Researcher: The target is the ribonuclease VapC from Planctomycetota: MIVVDASVAAKWLLPEAGEQEAQALLDSEERLAAPESIRIEVAGAVIKRYRSGKLEETDARSRCAFWQSLIDSRLQLFPVEALFDRAMALAFQLKHGLPDCLYLAAAGDIGAGLITADRTLFERGKAVHERITLLAGVDPH

The starting binder is a nanobody: QVQLVESGGGLVQPGRSLRLSCAASGYTSSYIVMAWYRQAPGKQRELVASILVSGSRNYADSVKGRFTISRDNGKNTVYLQMNSLKPEDTAVYYCNVNFGDYWGQGTQVTVSS

Backbone model:
Amino acid sequence: MIVVDASVAAKWLLPEAGEQEAQALLDSEERLAAPESIRIEVAGAVIKRYRSGKLEETDARSRCAFWQSLIDSRLQLFPVEALFDRAMALAFQLKHGLPDCLYLAAAGDIGAGLITADRTLFERGKAVHERITLLAGVDPH
Amino acid sequence: QVQLVESGGGLVQPGRSLRLSCAASGYTSSYIVMAWYRQAPGKQRELVASILVSGSRNYADSVKGRFTISRDNGKNTVYLQMNSLKPEDTAVYYCNVNFGDYWGQGTQVTVSS
């Protein structure tokens, strides 16, 4: 089982650098996991594209429906309430944003690896989680 | 690697019908979503219709009631039945799977007198 964050999952809905590597995770037999907050975070990225005029409404609605089906078929979600105290402690320890610390807390709790496309989370998360990986193909050099 | 082959386009008079098909290969599982986009000259590619593996469908307002999307999950094939065609439907039509950045050559649909 591998924890993925919103930076990875957004690439399934909004293709960009690292799309192929993110798709490989989705195509694998590996069970994927995340805090339930990922539901809102990724859908919010689609809505932001719609609000800025970069996606038409029908397209944005279709991508959100796809996201819901992906969650239901491929992701095991963990309640934010169950992660909150550890995520708060990590946020103070690392001086890092609380939403990102939910992913570290989840990975620590289930003894799983964490894959992120966020370089800041990768660099700071190493201090508390050995099995953190930066998604390949997201760094243009 | 995903390969997408669109077919069924052509030149038709307004009010006539066409049926497009697209075969997706290079992957053995059913795609969660299959979709049709279209692009007219000088315009951005736009979503026409999408269908989830569950059968749930979504349509652009400009084609509702005239176009029907369907799929054959066993063949990874998506169809677009286009009825009551208008000159405004003139475009290259592309299929897409899972909203990926993989595109075939498309199939030209031209609606004119």

Where do they meet?

Modeller: On a helical face of the target. The nanobody's CDR loops gather around target Ser62, Ala65, Phe66 and Leu70, its framework meets target Thr58, Asp59 and Arg63, and further contacts reach target Glu19 and Asp27. Numbering is sequential along each chain, with no antibody scheme. Every structure and binding outcome here is a computed prediction, not a measurement.

Researcher: What does the binder edit Asn98Pro do in CDR3?

Modeller: Asn98 lies against target Phe66. With proline, predicted affinity is far lower, and the starting sequence remains the working design. No reliable pose emerges, but proline may restrict the backbone in a way this loop cannot accommodate.

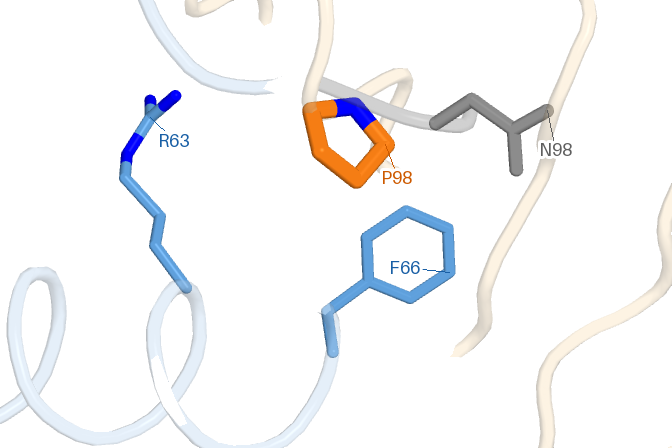
Asn98Pro beside target Arg63 and Phe66, with the old side chain gray, the new one orange and target residues blue. Throughout, dashed lines are the polar contacts of just the one model drawn; the text follows the consensus of the predictions, so the two can differ.

Researcher: And Phe99Tyr, next door?

Modeller: Phe99 rests on target Ser62, Arg63 and Phe66. This candidate is expected to be a much weaker binder and is dropped. Its placement is uncertain; perhaps the added hydroxyl finds neither room nor a hydrogen-bond partner.

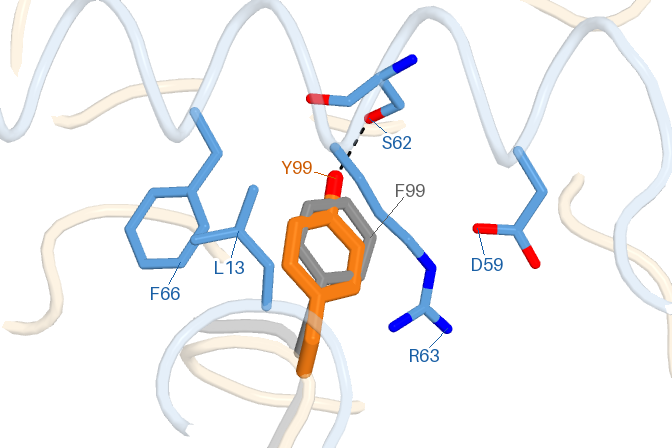
Phe99Tyr with target Ser62, Arg63 and Phe66.

Researcher: What about Phe99Val?

Modeller: Valine replaces the same ring on that patch. The edit is predicted to diminish binding greatly, so it is set aside. There is no trustworthy pose to inspect, though a smaller side chain plausibly covers too little surface in this design.

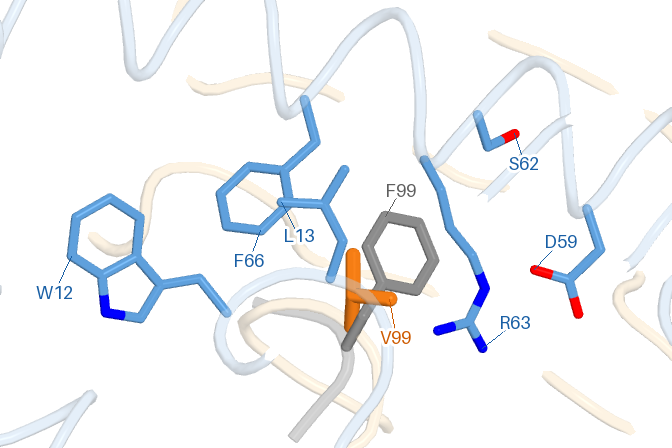
Phe99Val laid onto the earlier pose, near target Ser62, Arg63 and Phe66.

Researcher: How do Gly55Arg and Asn98Asp fare together?

Modeller: Gly55 in CDR2 has no consistent target contact, while Asn98 touches target Phe66. The pair is computed to be highly unfavorable and is not kept. The complex has no dependable arrangement. A charge beside the target's aromatic ring could be costly, but either edit may be responsible.

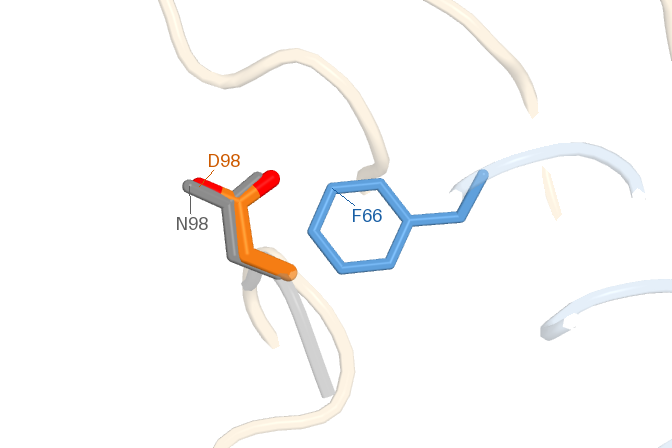
Asn98Asp laid onto the earlier pose, beside target Phe66.

Researcher: What happens with Val33Leu and Asp101Asn?

Modeller: Val33 in CDR1 contacts target Phe66. Asp101 in CDR3 hydrogen-bonds through its backbone to target Glu19, with their negative charges close together. Predicted affinity is higher, and both edits enter the working design. Leu33 still meets Phe66, Asn101 only grazes Glu19, and binder Tyr37 loses its hydrogen bond to target Arg63. Relief of repulsion or fuller hydrophobic packing could explain the gain; their shares cannot be separated.

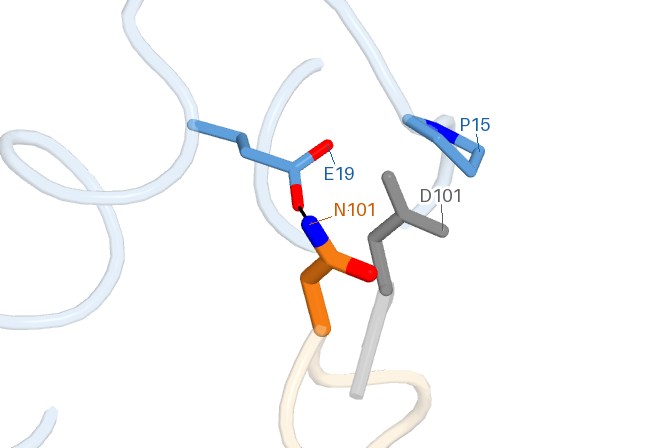
Asp101Asn with target Pro15 and Glu19.

Researcher: And Asn58Asp in CDR2?

Modeller: Asn58 hydrogen-bonds to target Ser62 and the backbone of target Thr58. The candidate is predicted to bind more tightly and becomes the working design. Asp58 trades those bonds for a salt bridge with target Arg61, and binder Leu33 now reaches Ser62. The charge pairing is probably worth more than the neutral bonds it replaces.

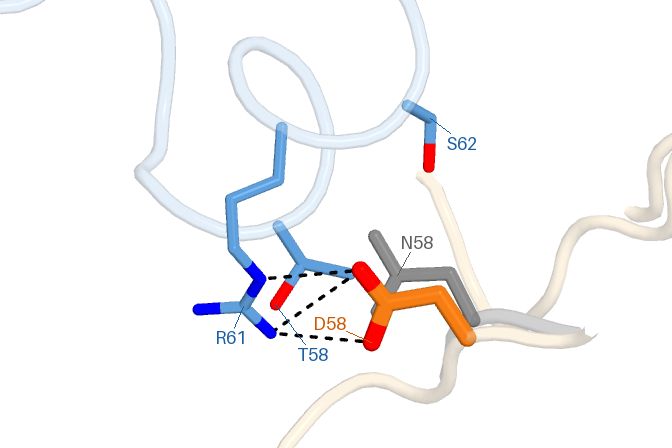
Asn58Asp with target Thr58, Arg61 and Ser62.

Researcher: What does Leu33Phe do?

Modeller: Leu33 sits against target Ser62 and Phe66. Predicted affinity is much lower with phenylalanine, so leucine stays. The ring touches the same residues, while binder Ile32 gains contact with target Ser69 and binder Asn101 with target Glu19. These contacts do not explain the loss, though the ring may be too bulky.

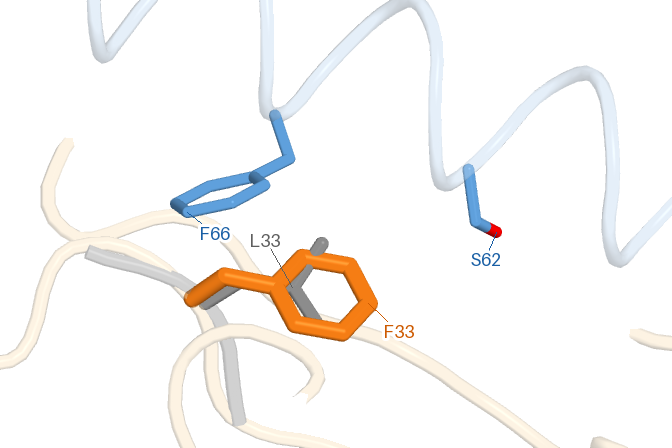
Leu33Phe with target Ser62 and Phe66.

Researcher: Suppose Phe99Val comes with Tyr102Arg?

Modeller: Phe99 covers target Ser62, Arg63 and Phe66; Tyr102, also in CDR3, has no lasting target contact. Predicted affinity is about the same, and the working design is unchanged. Val99 retains Arg63 and Phe66, while Arg102 finds no steady partner. Binder Ser29 gains a hydrogen bond to target Asp27, and binder Asn101 meets target Pro15. Valine is tolerated here, unlike before, which could reflect Arg102 or the edits adopted since.

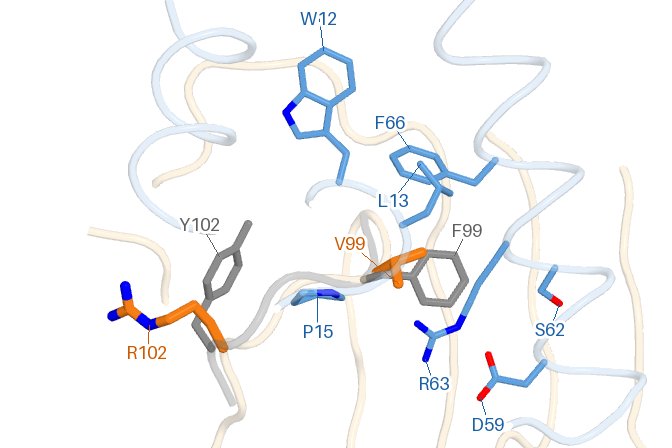
Phe99Val and Tyr102Arg with target Pro15, Ser62, Arg63 and Phe66.

Researcher: What about Leu52Thr with Phe99Ile?

Modeller: Leu52 in CDR2 touches target Ala65, and Phe99 occupies its usual patch. This candidate is predicted to bind more weakly and is left behind. Thr52 keeps Ala65, and Ile99 keeps target Arg63 and Phe66. CDR1 gains hydrogen bonds to target Asp27 and contact with target Ser69, but binder Asp58 loses its salt bridge and binder Leu33 leaves target Ser62. Either smaller side chain might shift how the nanobody sits.

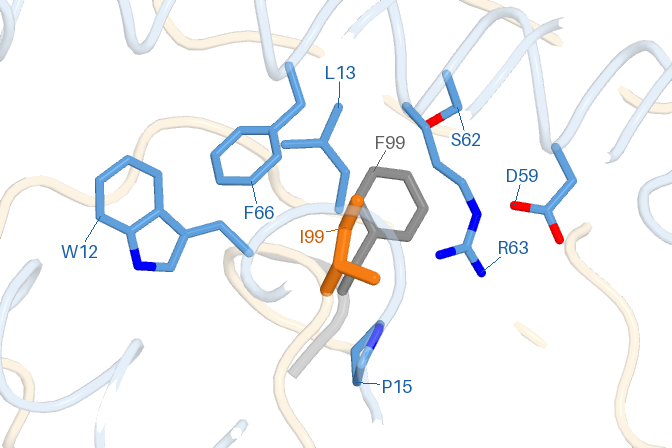
Phe99Ile with target Ser62, Arg63 and Phe66.

Researcher: And Phe99Ser with Tyr102Asn?

Modeller: These replace the ring on target Ser62, Arg63 and Phe66 and a tyrosine with no regular partner. A far weaker binder is expected, and neither edit is retained. No convincing pose is found. Lost hydrophobic packing at 99 is a plausible cause, although the pair does not isolate it.

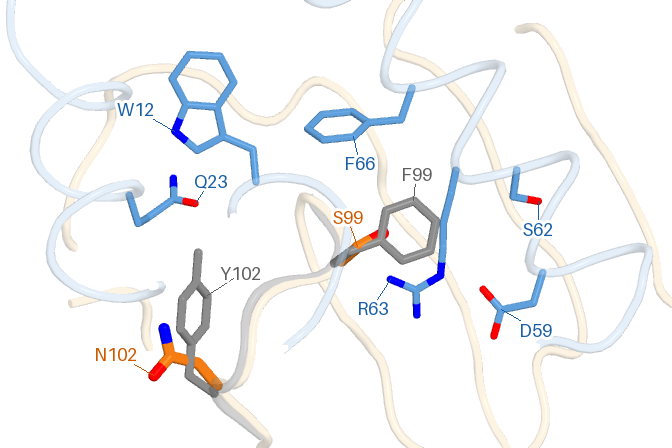
Phe99Ser and Tyr102Asn laid onto the earlier pose, with target Gln23, Ser62, Arg63 and Phe66.

Researcher: How about Ile32Arg with Asp58Gly?

Modeller: Ile32 in CDR1 lies on target Phe66 and Leu70, and Asp58 pairs with target Arg61. The combination is computed to be unfavorable and is discarded. Arg32 keeps both contacts and hydrogen-bonds to target Ser73, but also presses against the similarly charged target Arg74. Gly58 loses the salt bridge. Binder Leu52 gains Phe66, while binder Leu33 loses target Ser62. Repulsion and the missing bridge may both contribute.

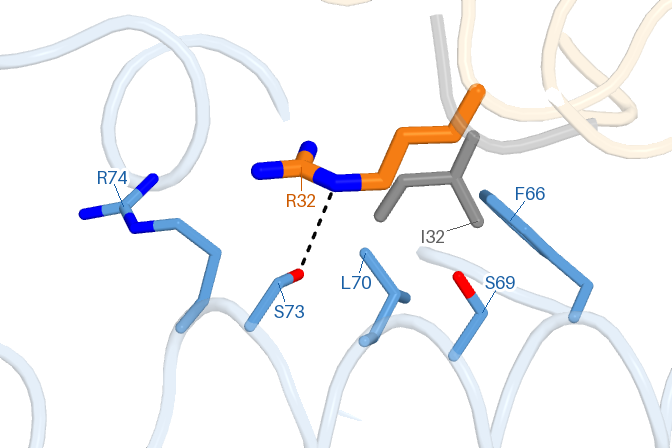
Ile32Arg with target Phe66, Leu70, Ser73 and Arg74.

Researcher: What does Tyr59Asp do in CDR2?

Modeller: Binder Tyr59 only brushes target Thr58 and Arg61. Predicted affinity is essentially unchanged, so tyrosine stays. The new aspartate's backbone hydrogen-bonds to Thr58, binder Thr28 and Ser29 bond to target Asp27, and binder Asn101 meets target Glu19. These extra contacts apparently bring little net benefit.

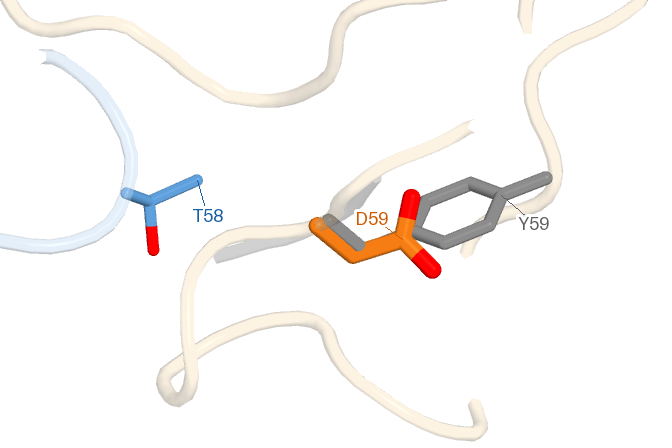
Tyr59Asp beside target Thr58.

Researcher: And Phe99Asn by itself?

Modeller: An amide replaces the ring on target Ser62, Arg63 and Phe66. That is predicted to diminish binding sharply, and Phe99 remains. Asn99 merely skims target Trp12, Leu13, Arg63 and Phe66. Binder Leu33 loses Ser62, although binder Ser29 bonds to target Asp27. A small polar group seems poorly suited to this largely nonpolar spot.

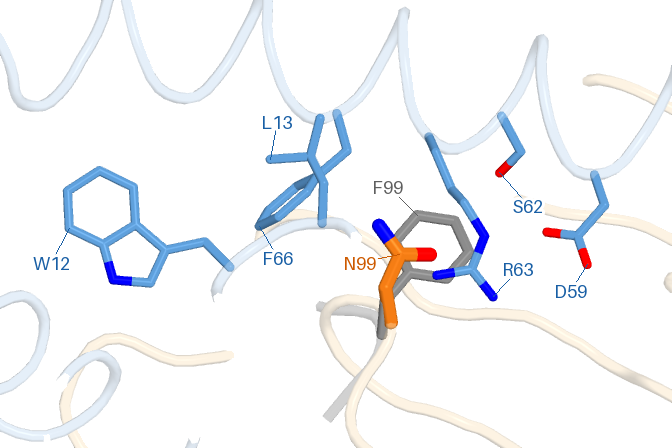
Phe99Asn with target Trp12, Leu13, Arg63 and Phe66.

Researcher: What happens with Asn98Tyr?

Modeller: Asn98 contacts target Phe66. With tyrosine, the candidate is predicted to bind far more weakly and is not adopted. Tyr98 touches Phe66 and target Gln23, but binder Asp58 loses its salt bridge and binder Leu33 loses target Ser62. Accommodating the ring may displace the other loops.

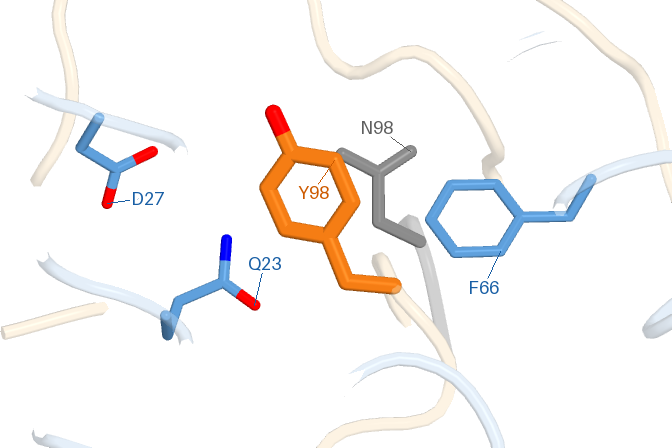
Asn98Tyr with target Gln23, Asp27 and Phe66.

Researcher: And Asn98Ile?

Modeller: This swaps the amide beside target Phe66 for a branched hydrocarbon. It is computed to be strongly unfavorable, so Asn98 stays. The pose is too uncertain to interpret. Since every replacement tried fares poorly, asparagine's particular size and polarity may support the shape of CDR3.

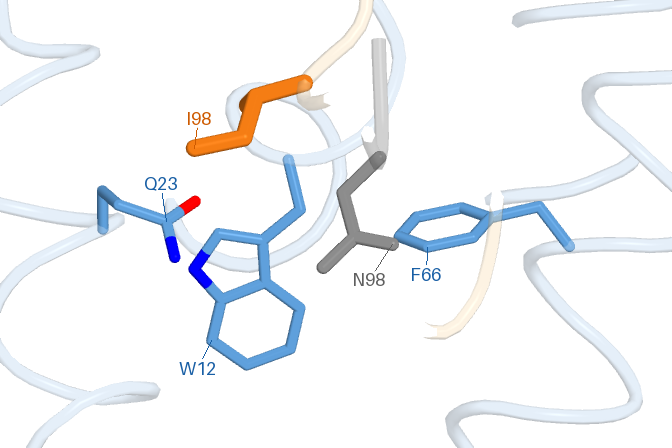
Asn98Ile with target Trp12, Gln23 and Phe66.

Researcher: How does Phe99Leu compare?

Modeller: Again the original ring contacts target Ser62, Arg63 and Phe66. Predicted affinity is lower, and the working design keeps phenylalanine. Leu99 meets target Leu13, Arg63 and Phe66, but neither it nor binder Leu33 holds Ser62. Leucine probably preserves part of the hydrophobic fit, which would explain a milder loss than with asparagine.

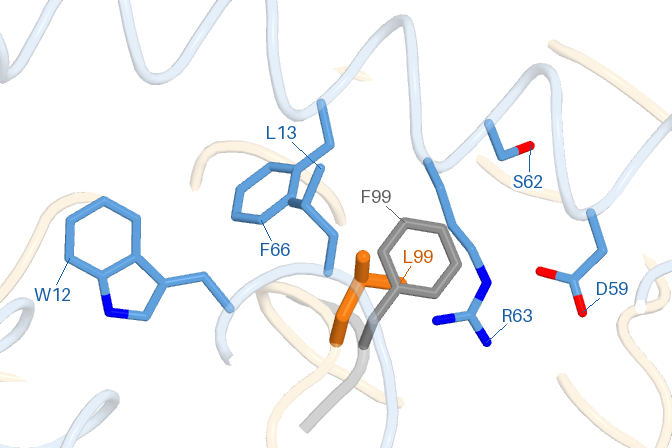
Phe99Leu with target Leu13, Ser62, Arg63 and Phe66.

Researcher: What about Gly100Ile in CDR3?

Modeller: Gly100 makes no persistent target contact. The edit is predicted to boost binding and joins the working design. Ile100 only lightly touches target Gln23, while binder Ser29 gains a hydrogen bond to target Asp27 and binder Asn101 settles against target Glu19. Those two contacts also appear in candidates that do not improve, so the benefit may come from steadying the loop by replacing a flexible glycine.

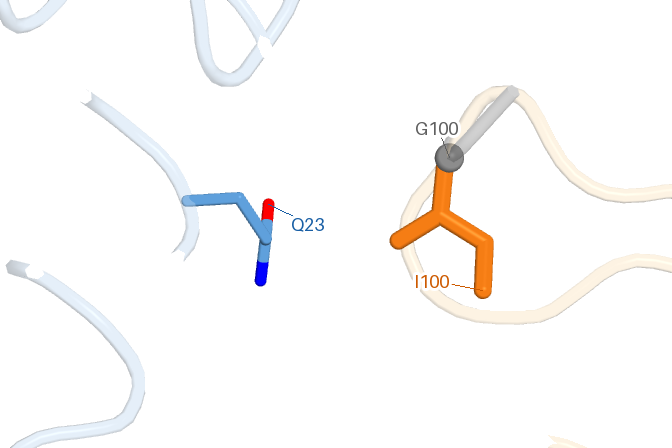
Gly100Ile beside target Gln23.

Researcher: Which design is best overall?

Modeller: The one carrying Val33Leu, Asn58Asp, Gly100Ile and Asp101Asn, which has a confidently modelled interface and is expected to be a far stronger binder than the start: QVQLVESGGGLVQPGRSLRLSCAASGYTSSYILMAWYRQAPGKQRELVASILVSGSRDYADSVKGRFTISRDNGKNTVYLQMNSLKPEDTAVYYCNVNFINYWGQGTQVTVSS

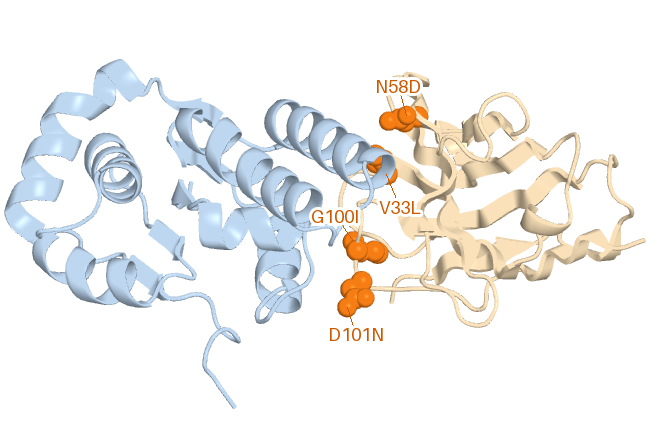
The whole final complex, with the target pale blue, the binder pale orange and side chains that differ from the start as orange spheres.

Researcher: What does this target want from a binder?

Modeller: The predictions favor well-fitted hydrophobic side chains around target Phe66: binder Ile32, Leu33 and Phe99, with Leu52 on target Ala65. Beside them, they favor asparagine at binder position 98 and isoleucine over glycine at 100. Nothing tried surpasses phenylalanine at 99, and valine matches it in only one setting.

Around that core, they favor complementary polar groups: binder Asp58 opposite target Arg61 and, less certainly, neutral Asn101 hydrogen-bonding to target Glu19. In the final model, binder Tyr27 bonds to target Gln23, Ser29 to target Leu26 and Asp27, and Ser50 to target Ser62. The framework contributes too, with Tyr37 bonding to target Asp59 and Arg63, and Leu47 resting on target Thr58 and Asp59.

The predictions argue against aromatic rings at binder positions 33 and 98, proline or isoleucine at 98, polar groups at 99, and possibly a positive charge near target Arg74. They favor preserving the core packing and the salt bridge over simply adding contacts at the rim.